The target is a Tsi6 domain-containing protein from Vibrio, with this sequence: MLKNLLVDQIKYTIKLLDDKYKRSGEVIILEYTNMYKEVLASIENDDSNDSVKMKALRLLNLTRGYMESSSDYQQKFLDEMYKTEKLIRSF

Its binding site is largely helical. Target residues M67, L78 and Y82 offer hydrophobic surface among the polar R64, E68, Q75, D79 and R89, and a loop presents S70, S71, D72 and Y73.

The starting design is a 91-residue minibinder: MDKNIEKALKNILKALRKIAPNVRAKNLVHVGDTEEGPEVYLKKAKKQFKKALKNPKTARKNAKKGLLYLAQYFVLKAKEKGEEEEILSLD

In silico complex, binder last:
């Protein structure tokens, strides 16, 4: 049940990251999208919970990383990235 | 909310808006959600401000990083007092 919430949140966040990349072309957004996709693939491949968690922990602090590297703080994708990170911390 | 924390976060937000005009108070909460203790971020903020004073070409970038680390320090201090939700009202 909590895994399903994380999968749904990751998929939605990837959609927003894809939209942001189309508008900005920022390499950092592409890098973040790939990191999100790795977690999604790990869950869908039924990797061990420890392996999934190791990859998911890499997603923590990506919102901060974006804020340090860019000045264009579009709130929608940032909000969803933060929600994803908060879900991960609750596992 | 503690008056000193509130004043500091308002000043940080005002300064950040000179660099990133669409920054919101909730973005400071996003920055503050970490695994490290608050004193780590105060030290990192001081280091970035020192770099800003020494390096005119990167001063804006270093000042932004310093402000984000300083925000993280104060958000964590607010969290220790159970006042994190009150940060959202600073906008």
């Amino acid at each position: 049940m909590l895994k399903n919430l994380l999968v749904d949140q990751i998929k939605y966040t990837i959609k927003l990251l894809d939209d942001k990349y189309k508008r900005s072309g920022e390499v950092i957004i592409l890098e973040y999208t790939n990191m999100y996709k790795e977690v999604l693939a790990s869950i869908e491949n039924d990797d061990s919970n420890d392996s999934v968690k190791m990859k998911a922990l890499r997603l923590l602090n990506l919102t901060r990383g974006y804020m340090e590297s860019s000045s264009d703080y579009q709130q929608k994708f940032l909000d969803e990235m933060y929600k994803t990170e908060k879900l991960i911390r609750s596992f | 909310m503690d008056k000193n924390i509130e004043k500091a976060l308002k000043n940080i937000l005002k300064a950040l808006r000179k660099i990133a005009p669409n920054v919101r108070a909730k973005n400071l909460v996003h920055v503050g959600d970490t695994e490290e203790g608050p004193e780590v971020y105060l030290k990192k903020a001081k280091k970035q401000f020192k770099k800003a004073l020494k390096n005119p070409k990167t001063a804006r970038k270093n000042a932004k990083k310093g402000l984000l680390y300083l925000a993280q320090y104060f958000v964590l201090k607010a969290k220790e007092k159970g006042e994190e939700e009150e940060i959202l009202s600073l906008d």

It meets the target through helix 2, the loops on either side of that helix, and helix 4. Each round makes substitutions in the working design, the best binder so far, and is judged against it. All structures and outcomes here come from computation, not from measurement.

What happens with H30→Y, where a histidine on binder helix 2 rests against target Y82? Predicted affinity is higher, and the substitution is kept. The tyrosine still meets target Y82, but also reaches T63, L78 and D79, with a hydrogen bond to D79. The larger ring probably fills this patch better while giving its hydroxyl a partner. Nearby, binder N22 and R24 shift from target Q75 to Q74.

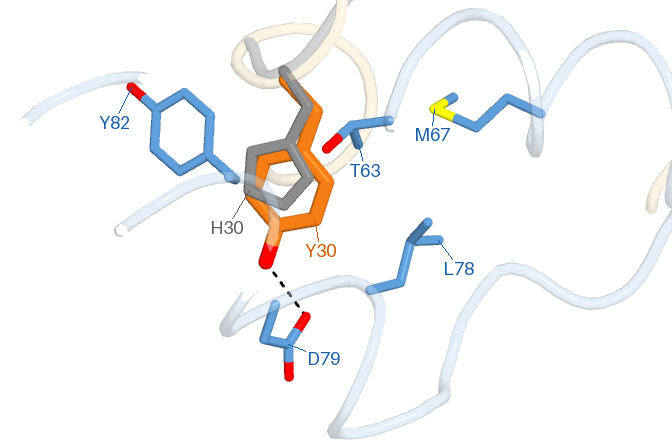
H30→Y, with the old side chain in gray, the new one in orange, and target T63, L78, D79 and Y82 in blue. These views use one predicted model apiece and draw its polar contacts as dashes; only those that persist from model to model count as bonds in the text.

What about V31→L + K64→H? On helix 2, the valine touches target R64 and M67. On helix 4, the lysine lies against target E68 and hydrogen-bonds to Y73 and the backbone of M67 and S70. The pair is predicted to strengthen binding and joins the working design. Leucine keeps the same partners, while histidine trades the backbone bond to target S70 for one to E68. A snugger fit around target M67 is plausible, though neither substitution can be credited alone.

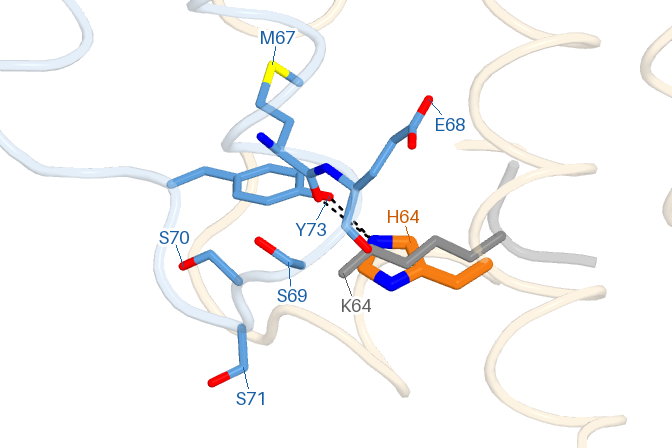
K64→H beside target M67, E68, S70 and Y73.

How does N4→K + N22→D fare? Binder N4, on helix 1, has no lasting contact, while N22, in the loop before helix 2, hydrogen-bonds with target D72, Y73 and Q74. The change is predicted to be beneficial, and both substitutions carry forward. The aspartate lies against target Y73 and bonds through its backbone to Q75, which binder R24 and K26 now touch too. This reseating may outweigh the cost of placing a negative charge near target D72, but the share of each substitution is unknown.

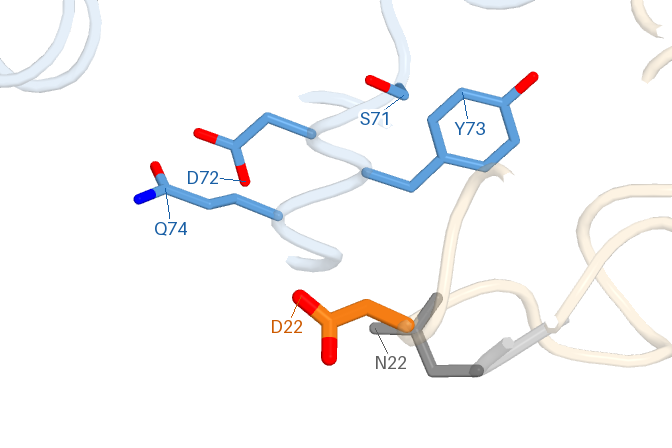
N22→D beside target S71, D72, Y73 and Q74.

On helix 4, binder K65 only grazes target E68, as binder Q72 does target R64, so what comes of K65→E + Q72→Y? It is predicted to be neutral, and the working design stands. The glutamate stays peripheral and the tyrosine settles against target R64, a gain perhaps offset by contacts lost at target Q75 and Y82.

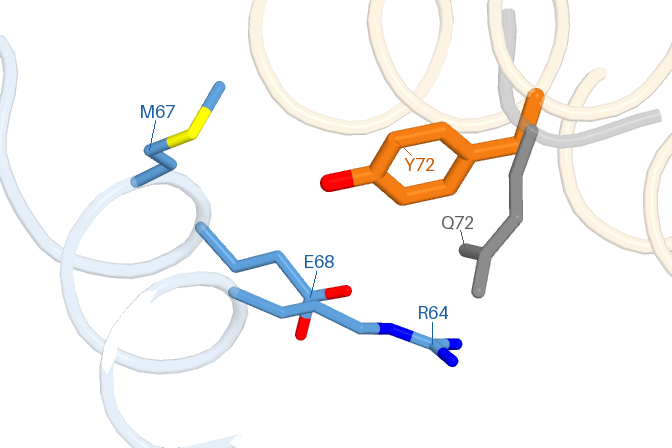
Q72→Y near target R64, M67 and E68.

What does S89→K do on helix 5, where the serine has no regular partner on the target? Predicted affinity is about the same, and the serine stays. The lysine finds no partner either, which likely explains the indifference.

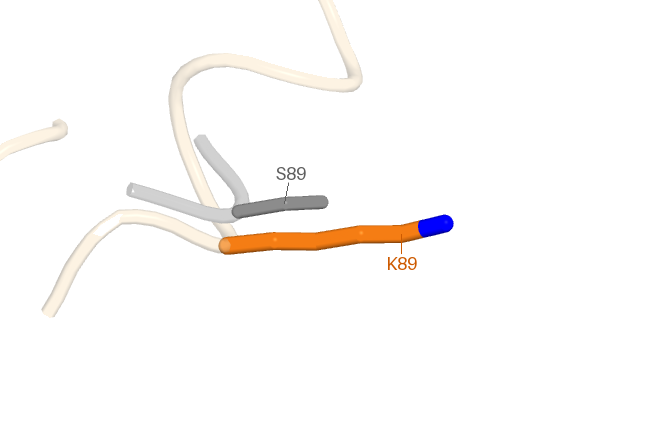
S89→K, with no target residue close enough to draw.

And K65→R, replacing the lysine that brushes target E68? This is predicted to weaken binding. Arginine does form a salt bridge with target E68, but binder D22, R24 and K26 lose their contacts with target Q75. An attractive new charge pair may be worth less than the rearrangement that accompanies it.

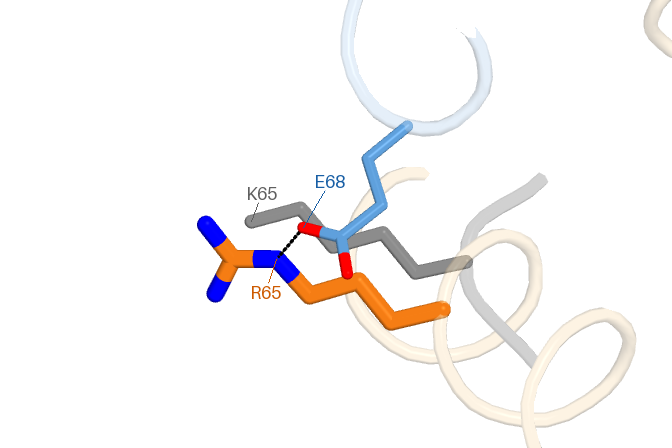
K65→R beside target E68.

What should we expect from H64→Y + K65→M? The histidine hydrogen-bonds to target Y73 and the M67 backbone and leans on E68, which the lysine just reaches. Predicted affinity is lower. The tyrosine keeps those bonds and adds one to the target S70 backbone, while methionine takes over the packing against E68. However, binder A20 loses target Y73, and binder D33 loses its hydrogen bond to target Y82, so the new side chains may nudge the binder out of place.

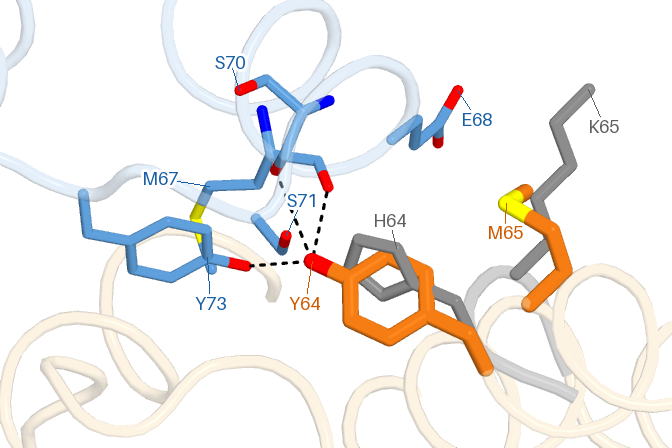
H64→Y + K65→M near target M67, E68, S70 and Y73.

Binder L68, on helix 4, sits against target M67 and E68, and binder Q72 skims target R64. Where does L68→D + Q72→M lead? The pair is predicted to destabilize the complex severely, and no reliable binding arrangement emerges. The aspartate is the likelier culprit, since it would put a negative charge against a hydrophobic methionine and beside a glutamate, but it is not tested alone.

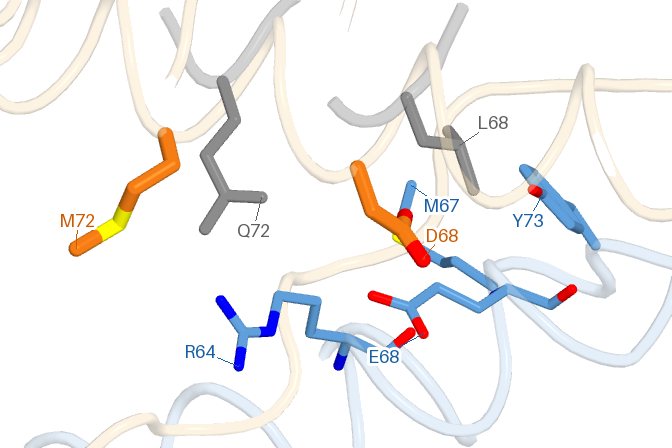
L68→D + Q72→M overlaid on the earlier design's pose, with target R64, M67, E68 and Y73.

What of T34→S, in the loop after helix 2, where the threonine makes no consistent contact? It is predicted to impair binding. The serine just reaches target R89, while binder D22, R24 and K26 let go of target Q75. The local contacts do not explain why removing a methyl group has this effect.

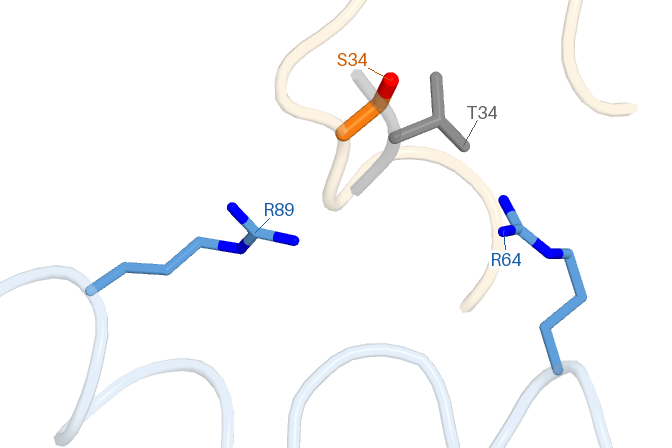
T34→S near target R64 and R89.

How does the interface respond to A20→F + N27→Y? The loop alanine nestles against target S71 and Y73, and the helix 2 asparagine touches target M67 and hydrogen-bonds to Q75. Predicted affinity is far lower, and the binder cannot be placed with confidence. Two large rings may crowd spaces that suit small residues, though either could be responsible.

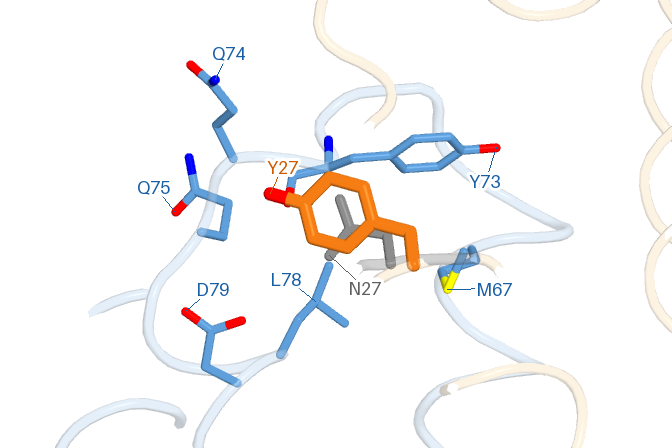
N27→Y among target M67, Y73, Q75 and L78.

Back at the lysine that grazes target E68, what follows from K65→Q? Predicted binding is essentially unchanged, so the lysine remains. Glutamine makes fuller contact with target E68 to no evident benefit, suggesting that this position does not need a positive charge.

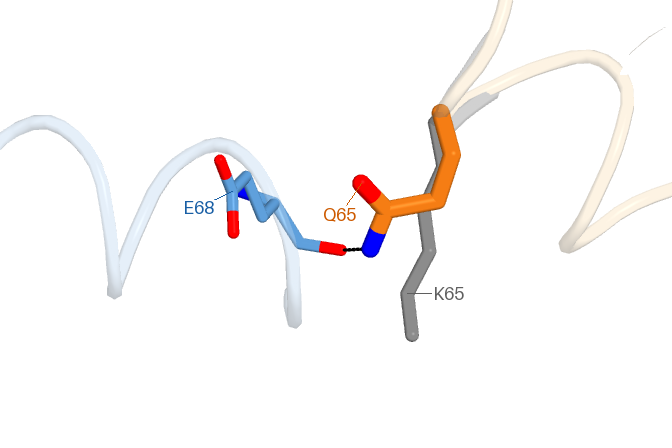
K65→Q beside target E68.

What does N27→Y + L31→W bring? Both old residues touch target M67 from helix 2, with the asparagine also bonding to target Q75 and the leucine meeting R64. The pair is predicted to be strongly deleterious. Tyrosine contacts target M67, Y73, Q75 and L78, but tryptophan leaves M67 for E68. Binder D22 loses its bond to target Q75, and binder D33 loses target Y82. The added bulk probably pries the flanking loops away, consistent with the earlier round containing N27→Y.

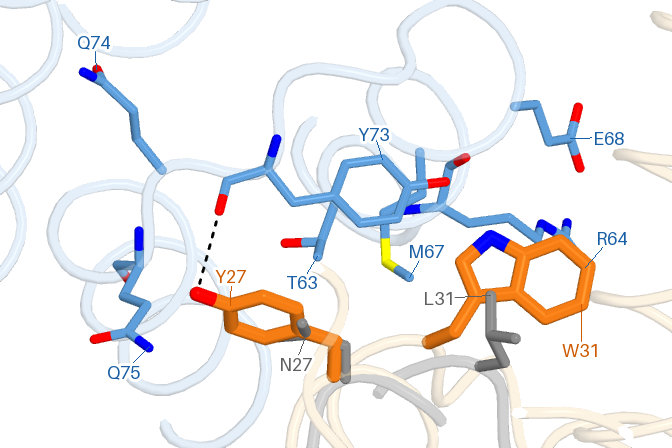
N27→Y + L31→W among target R64, M67, E68, Y73 and Q75.

Binder D22 sits near the like-charged target D72, touches Y73 and bonds through its backbone to Q75, while binder Q72 hardly reaches target R64. What is the effect of D22→L + Q72→N? It is predicted to weaken binding greatly, leaving no trustworthy model of the contacts. Leucine removes the charge repulsion, but aspartate may support a loop shape that leucine cannot. A contribution from the other substitution remains possible.

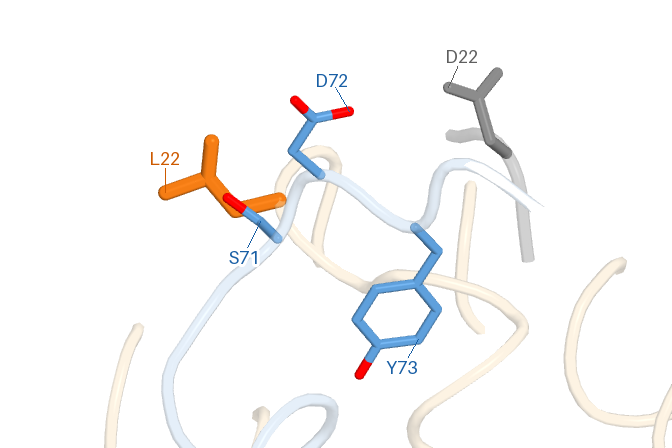
D22→L overlaid on the earlier design's pose, with target S71, D72 and Y73.

How about V29→I + Y41→F, where the helix 2 valine brushes target Y82 and the helix 3 tyrosine has no persistent contact? The pair is predicted to be neutral and is not adopted. Isoleucine touches target Y82 just as lightly and phenylalanine stays out of the interface, as seems reasonable for conservative changes away from its center.

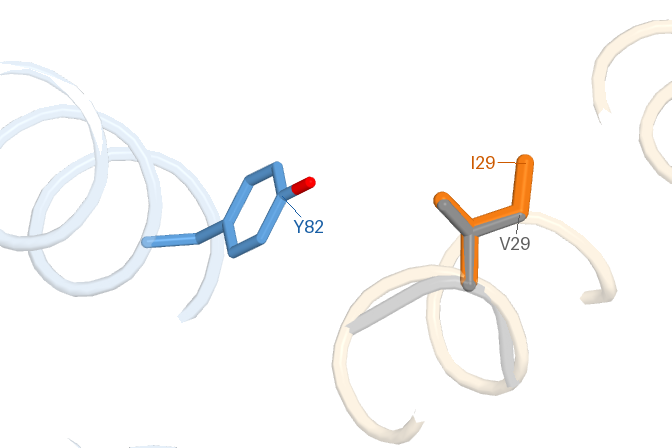
V29→I near target Y82.

What happens to the complex with D22→T + R24→Y? The aspartate contacts target Y73 and Q75, and the arginine, in the same loop, lies along Q75. Predicted affinity is much lower, with no dependable placement of the binder. Both rounds that replace D22 thus fare badly, which hints at a role in shaping the loop, although each includes a second substitution.

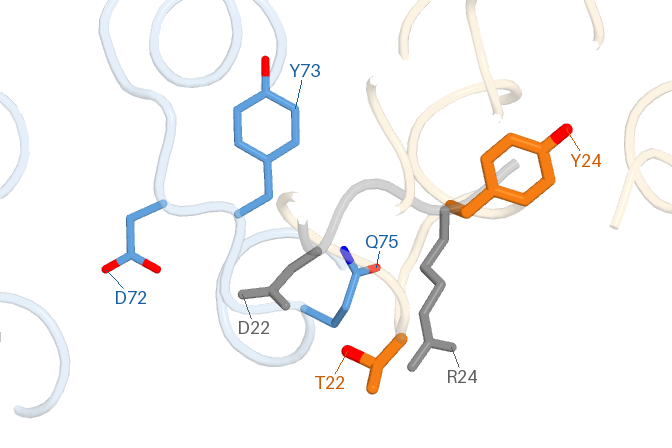
D22→T + R24→Y overlaid on the earlier design's pose, with target D72, Y73 and Q75.

And H64→N + K65→H, given that the old histidine links target M67, E68 and Y73 while the lysine skims E68? This is predicted to destabilize the complex markedly. The asparagine holds no lasting contact, and the new histidine only grazes target E68. Binder Y30 also loses target L78, and binder L31 loses target R64. Asparagine is probably too short to span the gap that histidine bridges.

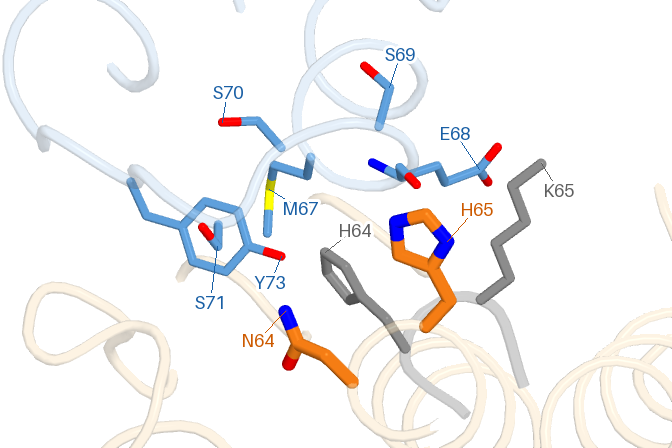
H64→N + K65→H near target M67, E68, S70 and Y73.

Binder loop residues A20 and V23 both lie against target Y73, and the alanine also meets target S71. What does A20→S + V23→N do? It is predicted to impair binding severely, and no convincing bound structure results. A likely reason is that the target's aromatic ring prefers nonpolar neighbors, since polar groups pay a price for leaving water.

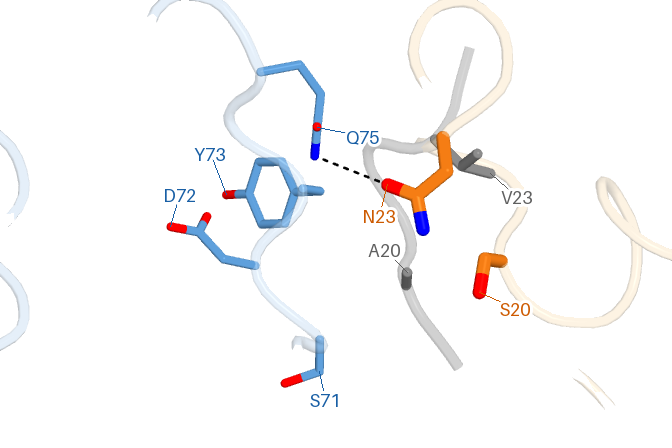
A20→S + V23→N overlaid on the earlier design's pose, with target S71, D72, Y73 and Q75.

What if the only substitution is H64→E, at the histidine that bonds to target M67 and Y73 and rests on E68? Predicted affinity is far lower. Glutamate hydrogen-bonds to target S71 and Y73 but gives up M67 and E68, and binder A20 and D22 lose contacts as well. Its carboxylate cannot donate a hydrogen bond to a backbone carbonyl and may be repelled by target E68.

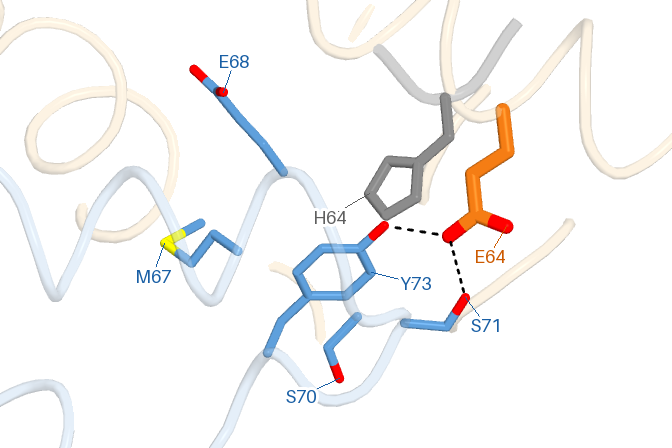
H64→E beside target M67, E68, S71 and Y73.

How does K26→E + Y69→T turn out? The helix 2 lysine lies on target Q75 and forms a salt bridge with D79, while the helix 4 tyrosine lightly touches target E68. The pair is predicted to be deleterious. Threonine gains a hydrogen bond to target R64, but glutamate merely brushes Q74, and the salt bridge is gone. Charge reversal beside target D79 is the probable cause, though it is not isolated.

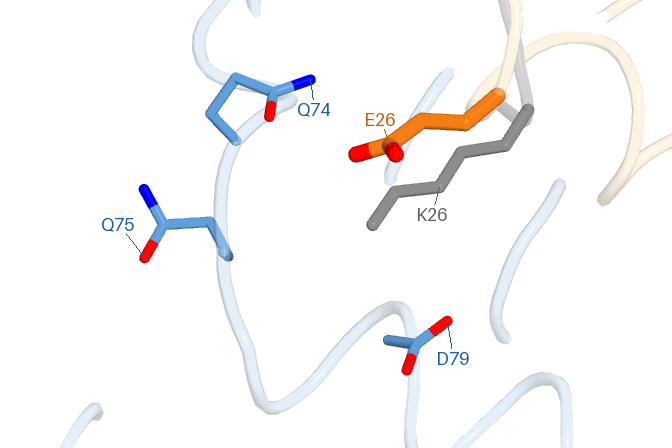
K26→E near target Q74, Q75 and D79.

The best design overall carries N4→K + N22→D + H30→Y + V31→L + K64→H. Its predicted affinity is far higher than that of the start, and its interface is modelled with confidence. Its sequence is: MDKKIEKALKNILKALRKIAPDVRAKNLVYLGDTEEGPEVYLKKAKKQFKKALKNPKTARKNAHKGLLYLAQYFVLKAKEKGEEEEILSLD

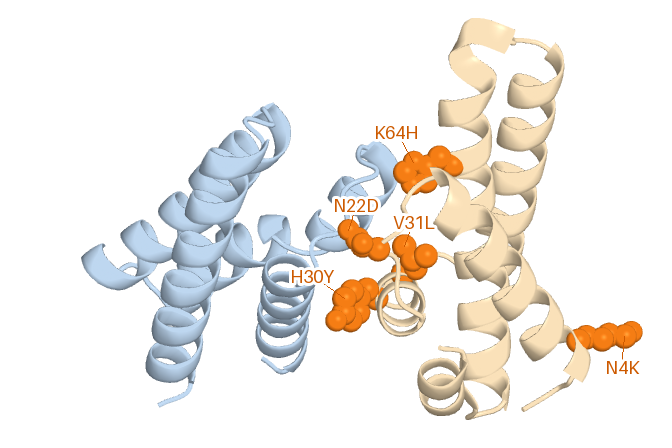
The final complex, with the target in pale blue, the binder in pale orange and the side chains that differ from the start as orange spheres.

So what does this target want from a binder? On helix 2, the predictions favor tyrosine at position 30, covering target T63, L78 and Y82 and bonding to D79; this is the only gain traced to a single substitution. Around target M67, they favor leucines at binder positions 31 and 68 and a compact asparagine at 27. At binder position 64 they prefer histidine, which reaches both the target backbone and Y73.

In the loops, the predictions favor small nonpolar residues at binder positions 20 and 23 against target Y73, and aspartate at 22, whose backbone bonds to target Q75. The favored design also pairs binder K26 with target D79 and binder D33 with target R89, although D33 is never varied.

Designs fare worse in prediction with acidic residues at binder positions 26, 64 or 68, with large rings at 20, 27 or 31, or with serine at 34, though much of that evidence comes from paired substitutions. Extra contact at binder positions 65 and 72 brings no predicted benefit, so a new interaction is best judged by what happens across the whole interface.